Interviewer: The target is a transmembrane protein from Burkholderiales, with this sequence: MSLRPVVCAWVAGLSALAAACAPSLDWREVRPDEAGLMMLMPCKPEQRTRQLVLVGRPVQMRVLGCTADGTTWGLSTADLADPALVGPALAELRAARRLNLDGTETAVKAAQVGGMTPQAQAVRFSLAGKLPDGTSLTDQSLLFAHGTRVFHAAALGGKPSAQELETFFDGLKLQK

The starting minibinder is: MKERVKELIKEREENKDSSPEEHFHWEIIAGLVGREELALYAKFLKEQEKDPNYKESFLKELDS

The two are predicted to dock like this:
């Protein structure tokens, strides 16, 4: 039951272990099933599956996510089975996020993920948006592809540091 | 679509461990829920917090 801020204050004066008392830095390796992706997540993820329509066809969207310090870190992914649909699917996911958050994209640049399939629609962006109740938030998104599979990695809400964002997004790697 | 909002309500009732804000984040990350559907769902959550019996009248309005 106890305590603890007082105890940490006492000990923190003697050691750099104050950083080790920060649970938001508990990064772990995660490999979503059958997606060919390794990623780092700052908390233990939950996984869910959704049946959705993407580019006019039903897809099974696999979703991983976890929340730490007000930021939800997530990945959604689906296999389109048809390479011609990959670009359009990435574009649809980007547009849906902008529309769902009624937001403005900033800091748009090409995606860079080790092992990704070259794709003109692969993109990294920030989105300044708002929830339906008017609450402002930022979405940091990365859309990319590997073969016929598309991925949407995101850090939504909260105030993640630049280093946390770098760890998450630069830690995404696809197996060849 | 009104059926997607009903699904969101059912999922929320089956998993009440998360906060409403975390549930919104999760649904936005999960994909393609439309802006109107998110807005209806936000209204439901806000009103149900004030009136636990709001669900019945809300669902009747969705079906009308």
């Amino acid at each position: 039951m106890s305590l603890r801020p007082v105890v940490c204050a006492w000990v923190a004066g003697l050691s750099a272990l104050a950083a080790a008392c920060a649970p938001s830095l508990d990064w772990r390796e995660v490999r979503p099933d059958e997606a060919g992706l390794m990623m780092l997540m700052p908390c233990k993820p939950e996984q869910r599956t959704r049946q959705l329509v993407l580019v006019g066809r039903p897809v099974q969207m696999r979703v991983l996510g976890c929340t730490a310090d007000g930021t939800t870190w997530g990945l959604s992914t689906a296999d389109l089975a048809d390479p011609a649909l990959v670009g359009p699917a990435l574009a649809e996911l980007r547009a849906a996020r902008r529309l769902n958050l009624d937001g403005t994209e900033t800091a748009v640049k090409a995606a860079q993920v080790g092992g990704m399939t070259p794709q003109a629609q692969a993109v990294r962006f920030s989105l300044a948006g708002k929830l339906p109740d008017g609450t402002s938030l930022t979405d940091q998104s990365l859309l990319f592809a590997h073969g016929t599979r598309v991925f949407h990695a995101a850090a939504l809400g909260g105030k993640p540091s630049a280093q946390e964002l770098e760890t998450f997004f630069d830690g995404l790697k696809l197996q060849k | 679509m009104k059926e997607r909002v009903k699904e969101l309500i059912k999922e929320r009732e089956e998993n009440k461990d998360s906060s409403p804000e975390e549930h919104f984040h999760w649904e936005i990350i999960a994909g393609l829920v439309g802006r109107e559907e998110l807005a209806l769902y936000a209204k439901f959550l806000k009103e149900q917090e004030k009136d636990p019996n709001y669900k019945e009248s809300f669902l009747k309005e969705l079906d009308s």

Every structure and binding outcome here is computed, and none is measured.

What is your verdict on changing the binder's arginine 35 to tyrosine: a predicted help, a hindrance, or neither?

Designer: Neither, really. Arg35, in the binder's third helix, hydrogen-bonds to the backbone of target Asn100 and Lys130. Tyrosine gives up those bonds but lies against target Asn100, Leu101, Asp102, Lys130 and Pro132, while binder Gly34 picks up a backbone hydrogen bond to Asn100. These gains may offset the loss. The parent sequence, meaning the best design so far, stays as it is.

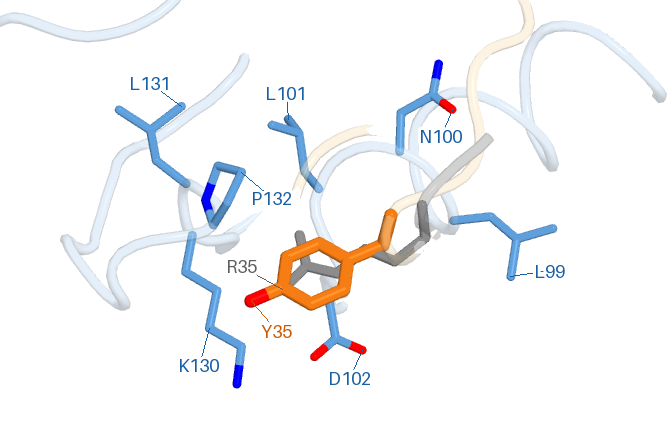
Arginine 35 to tyrosine, with the old side chain gray, the new one orange, and target residues including Asn100, Asp102 and Lys130 blue. Each close-up shows one of several predicted models, with close polar atoms joined by dashes; the text follows the consensus of the predictions, so the two can differ.

Interviewer: Might the arginine 35 to proline variant be expected to bind more poorly?

Designer: No; binding should be similar. Proline loses arginine's hydrogen bonds and only grazes target Leu99 and Asn100, while binder Phe24 gains contact with target Pro132. Proline often fits well at the start of a helix, which might compensate. The parent keeps arginine.

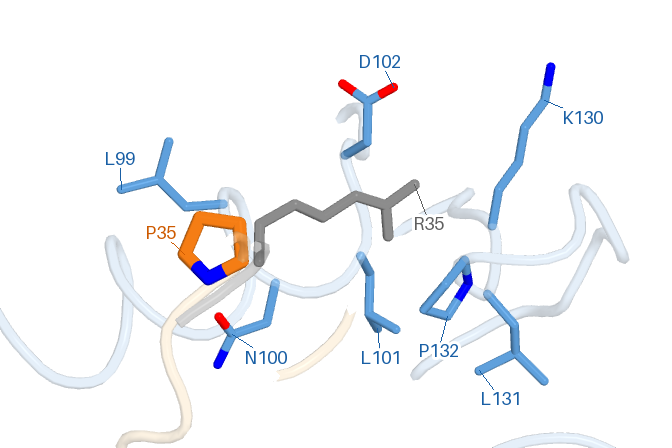
Arginine 35 to proline, beside target Leu99, Asn100 and Pro132.

Interviewer: Label leucine 38 to phenylalanine as a gain, a loss, or neutral for predicted binding.

Designer: Neutral. Leu38, in the binder's third helix, hardly reaches target Asn100 and Pro132. The larger ring rests on Pro132, and binder Phe24 meets target Leu131. However, binder Ile29 loses contact with target Leu156, and binder Ala30 with target Val63. Packing seems to be redistributed, and the change is dropped.

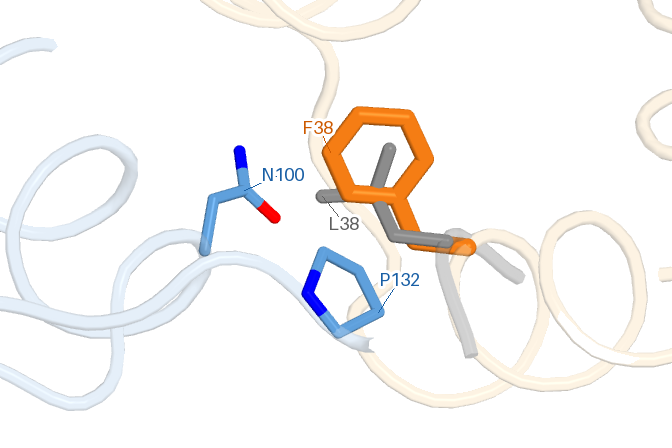
Leucine 38 to phenylalanine, with target Asn100 and Pro132.

Interviewer: With arginine 4 to glutamine, is the binder predicted to become less sticky?

Designer: No, about equally sticky. Arg4, in the binder's first helix, sits near target Arg50, and both are positive. Glutamine removes that pairing but finds no lasting contact, while binder Phe24 settles against target Pro132. Any repulsion appears to cost little, and Arg4 stays.

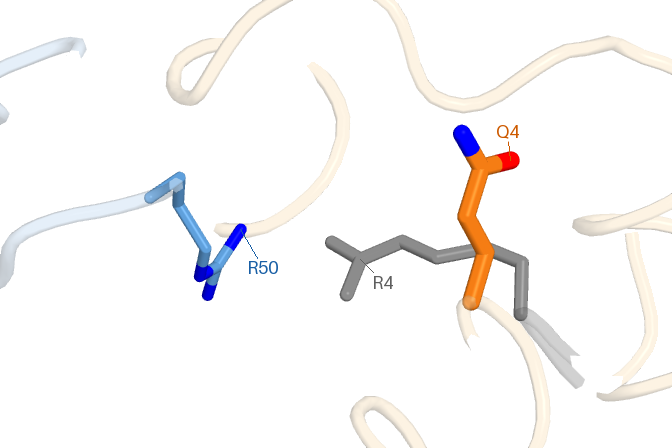
Arginine 4 to glutamine, with target Arg50.

Interviewer: Is alanine 30 to isoleucine a help, a hindrance, or neither?

Designer: Neither, by the prediction. Ala30, in the binder's second helix, touches target Val63. Isoleucine keeps that contact and extends to target Arg50. Elsewhere, binder Phe24 gains target Leu131 and Pro132, while binder Arg35 stops packing against target Asn100. There seems to be room for more bulk but no reward, so alanine remains.

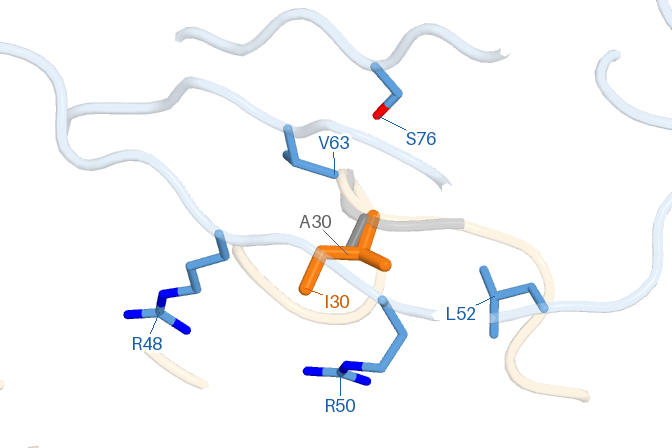
Alanine 30 to isoleucine, among target Arg50, Leu52 and Val63.

Interviewer: Would you expect arginine 35 to leucine to weaken binding?

Designer: Yes, poorer binding is expected. Arginine hydrogen-bonds to target Asn100 and Lys130, whereas the leucine variant cannot be placed on the target with confidence, so there are no new contacts to interpret. Leucine's side chain cannot form hydrogen bonds, but neither can proline's, and proline is tolerated. The cause stays open, and the change is rejected.

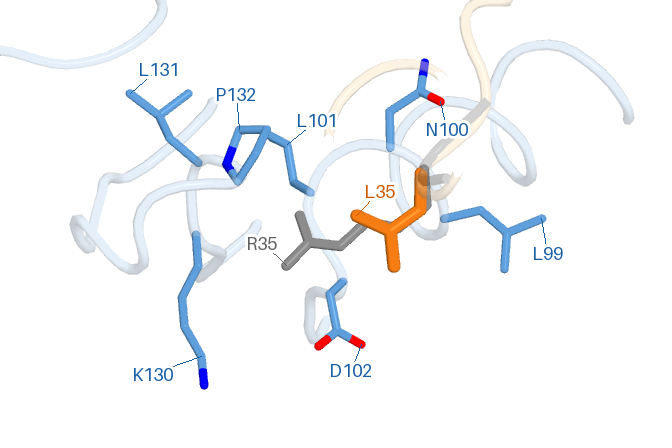
Arginine 35 to leucine, with target Asn100, Asp102 and Lys130.

Interviewer: Gain, loss, or neutral for leucine 32 to methionine?

Designer: Neutral, as modelled. Leu32 lies in the loop after the binder's second helix, against target Leu52, Leu54 and Leu93. Methionine, similar in size but more flexible, keeps Leu52 and trades the others for target Arg50. That suggests the full leucine cluster is dispensable. The parent is unchanged.

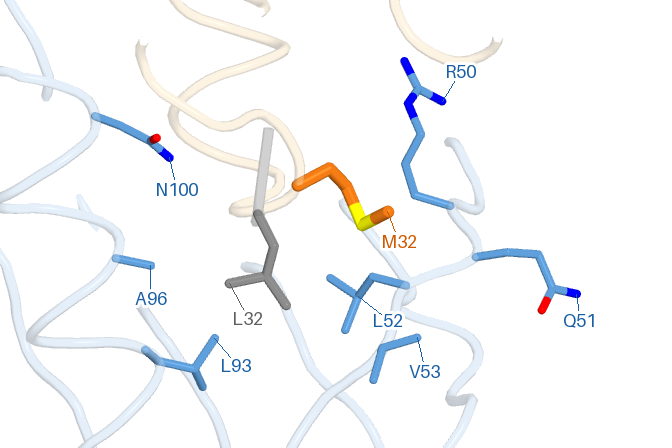
Leucine 32 to methionine, with target Arg50, Leu52 and Leu93.

Interviewer: Does asparagine 15 to glutamine make the binder less sticky?

Designer: No, it is predicted to be about as sticky. Asn15, in a binder loop, only brushes target Arg48. Glutamine is one carbon longer, and both leans on Arg48 and hydrogen-bonds to it. Binder Phe24 also gains target Leu131 and Pro132. The new bond may be worth little more than the bonds to water it replaces. This change is not carried forward.

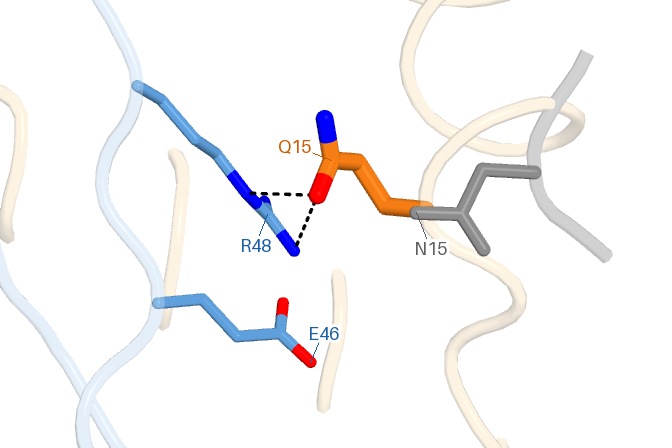
Asparagine 15 to glutamine, near target Glu46 and Arg48.

Interviewer: Your verdict on glutamate 11 to valine: help, hindrance, or neither?

Designer: Neither, for computed binding. Glu11, in the binder's first helix, forms a salt bridge with target Arg50, which the short, uncharged valine scarcely reaches. The bridge apparently contributes little in this setting, perhaps because pairing charges means partly stripping them of water. Glu11 stays in the parent.

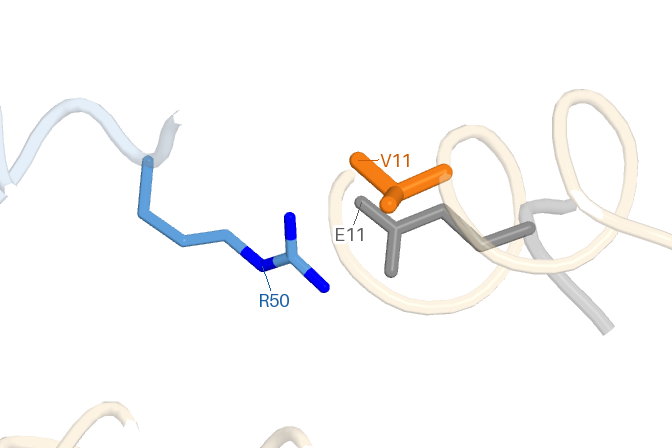
Glutamate 11 to valine, with target Arg50.

Interviewer: Might the arginine 4 to methionine variant bind more poorly?

Designer: No; similar binding is expected. Like glutamine, methionine removes the positive charge near target Arg50 and makes no steady contact, and binder Phe24 again meets target Pro132. A hydrophobic replacement does no more than a polar one, so it is left out.

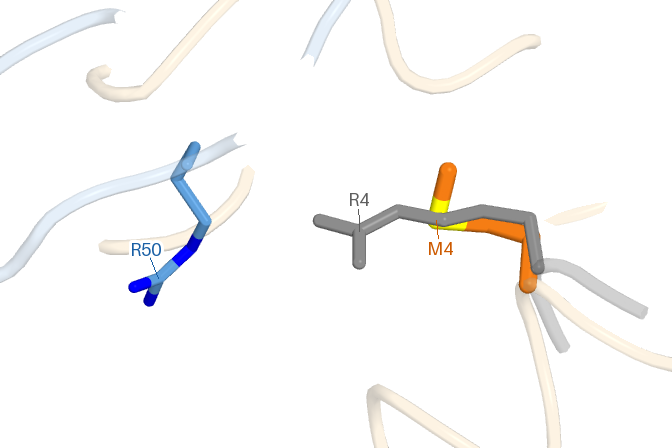
Arginine 4 to methionine, with target Arg50.

Interviewer: How would you label leucine 38 to methionine: gain, loss, or neutral?

Designer: Neutral in the prediction. Methionine turns leucine's glancing touch on target Pro132 into fuller packing, and binder Phe24 joins it there, but binder Ala30 loses target Val63. As with phenylalanine, a gain here may be cancelled by a loss along the second helix. Leu38 remains.

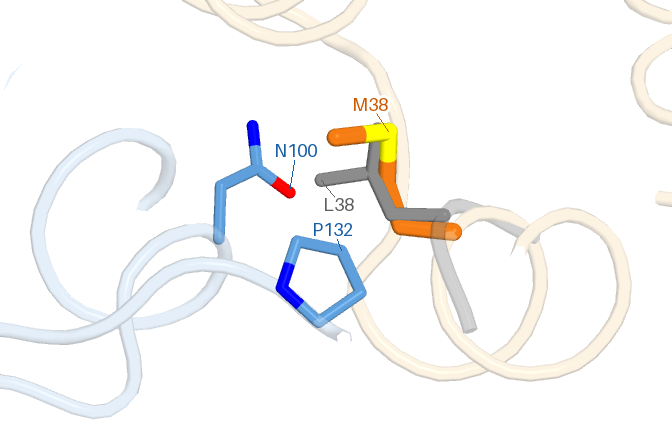
Leucine 38 to methionine, beside target Asn100 and Pro132.

Interviewer: With arginine 4 to lysine, does the binder lose stickiness?

Designer: No, it is modelled as about equally sticky. Lysine keeps the positive charge, but without arginine's close approach to target Arg50 or any stable contact. Binder Phe24 gains target Leu131 and Pro132. Phe24 contacts keep appearing in neutral rounds, so alone they seem a poor sign of improvement. The parent keeps Arg4.

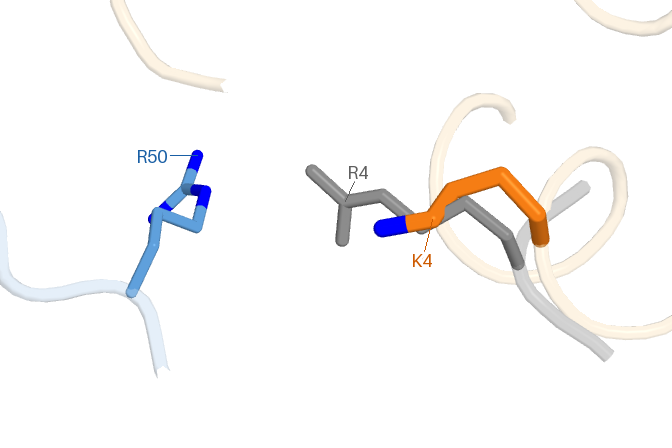
Arginine 4 to lysine, with target Arg50.

Interviewer: Does histidine 25 to arginine help, hinder, or neither?

Designer: Neither, according to the prediction. His25, in the binder's second helix, hydrogen-bonds to target Thr72 and rests against it and target Leu156. Arginine preserves all of that and also reaches target Leu137. Both side chains combine hydrogen-bonding nitrogens with a surface for packing, which may make them interchangeable here. Histidine is retained.

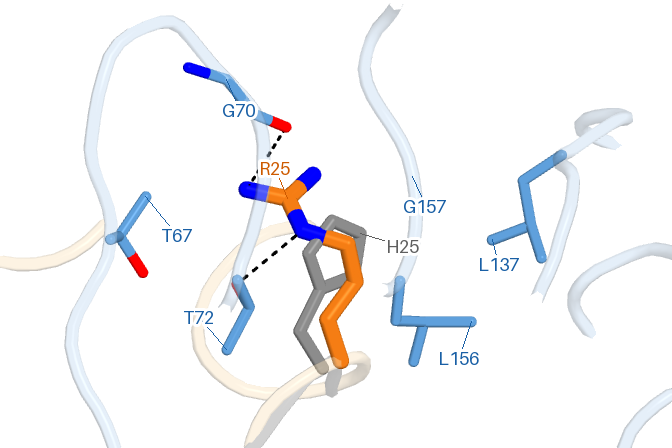
Histidine 25 to arginine, with target Thr72, Leu137 and Leu156.

Interviewer: Is poorer binding to be expected from arginine 35 to methionine?

Designer: Yes, it is predicted to be poorer. In place of arginine's hold on target Asn100, Asp102 and Lys130, there is no reliable bound arrangement to inspect. Methionine and leucine are both flexible and nonpolar, and may suit this partly polar patch badly, though the contacts don't explain why tyrosine and proline escape the penalty. Arg35 stays.

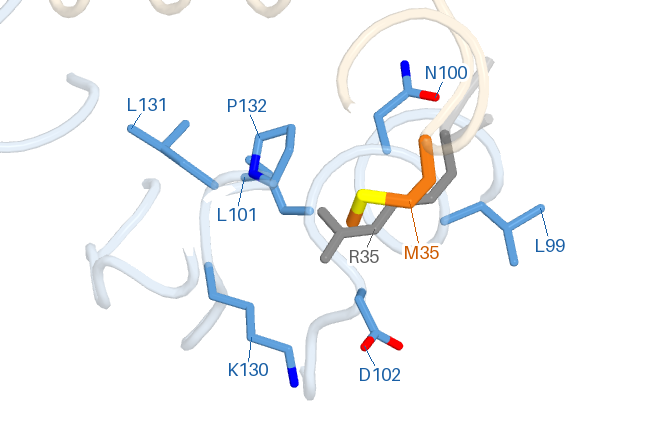
Arginine 35 to methionine, with target Asn100, Asp102 and Lys130.

Interviewer: Label leucine 32 to glycine as gain, loss, or neutral.

Designer: A predicted gain. The binder's loop gives up its packing against target Leu52, Leu54 and Leu93, leaving only a faint touch on Leu52, while binder Phe24 meets target Pro132. Those contacts don't account for the improvement. Glycine can adopt backbone angles that are difficult for leucine and methionine, so it may let the loop turn with less strain. Gly32 enters the parent sequence.

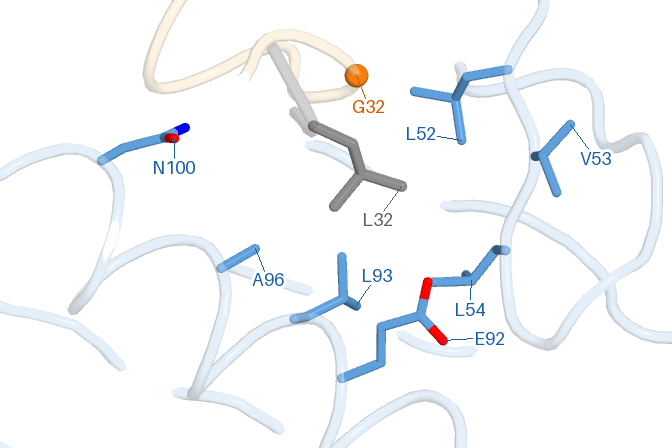
Leucine 32 to glycine, with target Leu52, Leu54 and Leu93.

Interviewer: On that parent, does serine 18 to lysine make the binder less sticky?

Designer: No, it is predicted to become stickier. Ser18, in the loop before the binder's second helix, has no regular partner on the target. Lysine is long and positive, and forms a salt bridge with target Glu46. It also comes close to the positive target Arg48, but the attraction presumably outweighs that repulsion. Lys18 is carried forward with Gly32.

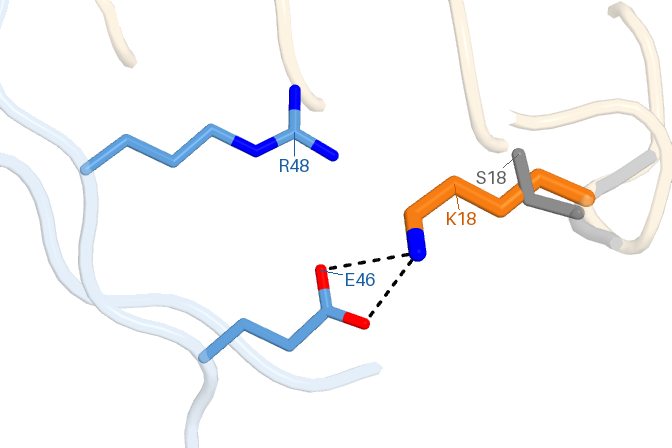
Serine 18 to lysine, with target Glu46 and Arg48.

Interviewer: And your verdict on glutamate 27 to alanine: help, hindrance, or neither?

Designer: A large help to predicted binding. Glu27, in the binder's second helix, forms a salt bridge with target Arg50, whereas alanine only skims it. With that bridge gone, binder Arg4 hydrogen-bonds to the backbone of target Gln51, binder Glu11 gains a salt bridge with target Arg48, and binder Phe24 reaches target Leu131. Binder Lys18 also no longer sits close to Arg48.

Interviewer: Why would giving up a salt bridge do that?

Designer: One reading is that the smaller side chain lets the surfaces settle together better, while Glu11 still supplies a partner for target Arg50. Alanine also favors a helix. The new contacts arrive together, so none can take the credit alone. Ala27 joins the parent sequence.

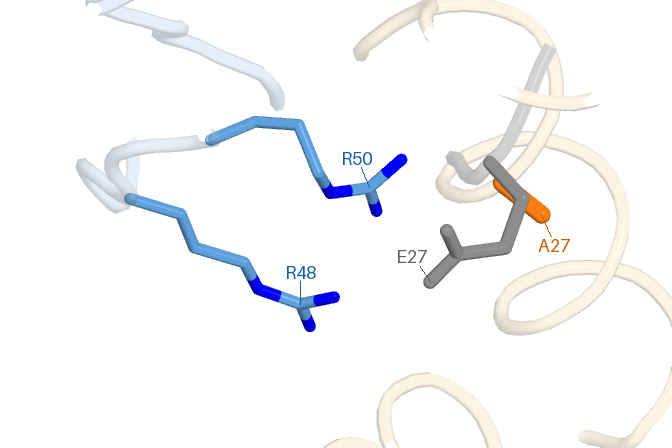
Glutamate 27 to alanine, with target Arg48 and Arg50.

Interviewer: Which design ranks best overall?

Designer: The one combining leucine 32 to glycine, serine 18 to lysine and glutamate 27 to alanine. It is predicted to bind far better than the start, and its interface is modelled with confidence. Its sequence is: MKERVKELIKEREENKDKSPEEHFHWAIIAGGVGREELALYAKFLKEQEKDPNYKESFLKELDS

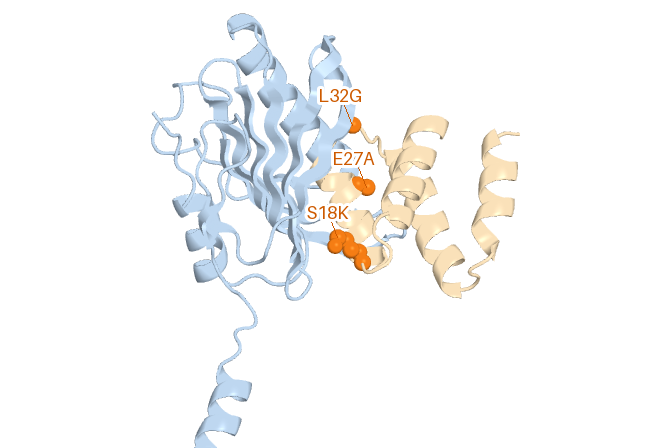
The whole final complex, with the target pale blue, the binder pale orange, and side chains that differ from the start as orange spheres.

Interviewer: What does this target want from a binder?

Designer: The predictions favor a second helix that lays aromatic and branched side chains across the target's strands and their neighbors. Binder Trp26 covers target Glu46, Arg48 and Val63 through Gly65. Binder Ile28 and Ile29 share target Leu156, and binder Phe24 meets target Leu131 and Pro132. None of these is varied, so their importance is inferred from contacts. Binder position 25 accepts histidine or arginine for the hydrogen bond to target Thr72, and alanine is enough at 30.

Around that core, they favor a small alanine at binder position 27, glycine in the loop at 32, and lysine at 18 facing target Glu46. Binder Glu11 pairs with target Arg48 and Arg50, and binder Arg35 hydrogen-bonds to the target backbone at Asn100, Lys130 and Leu131.

They disfavor leucine or methionine at 35, and glutamate at 27 despite its salt bridge. Extra packing at 30 or 38 brings no predicted benefit, so each added contact is best weighed against what happens across the rest of the interface.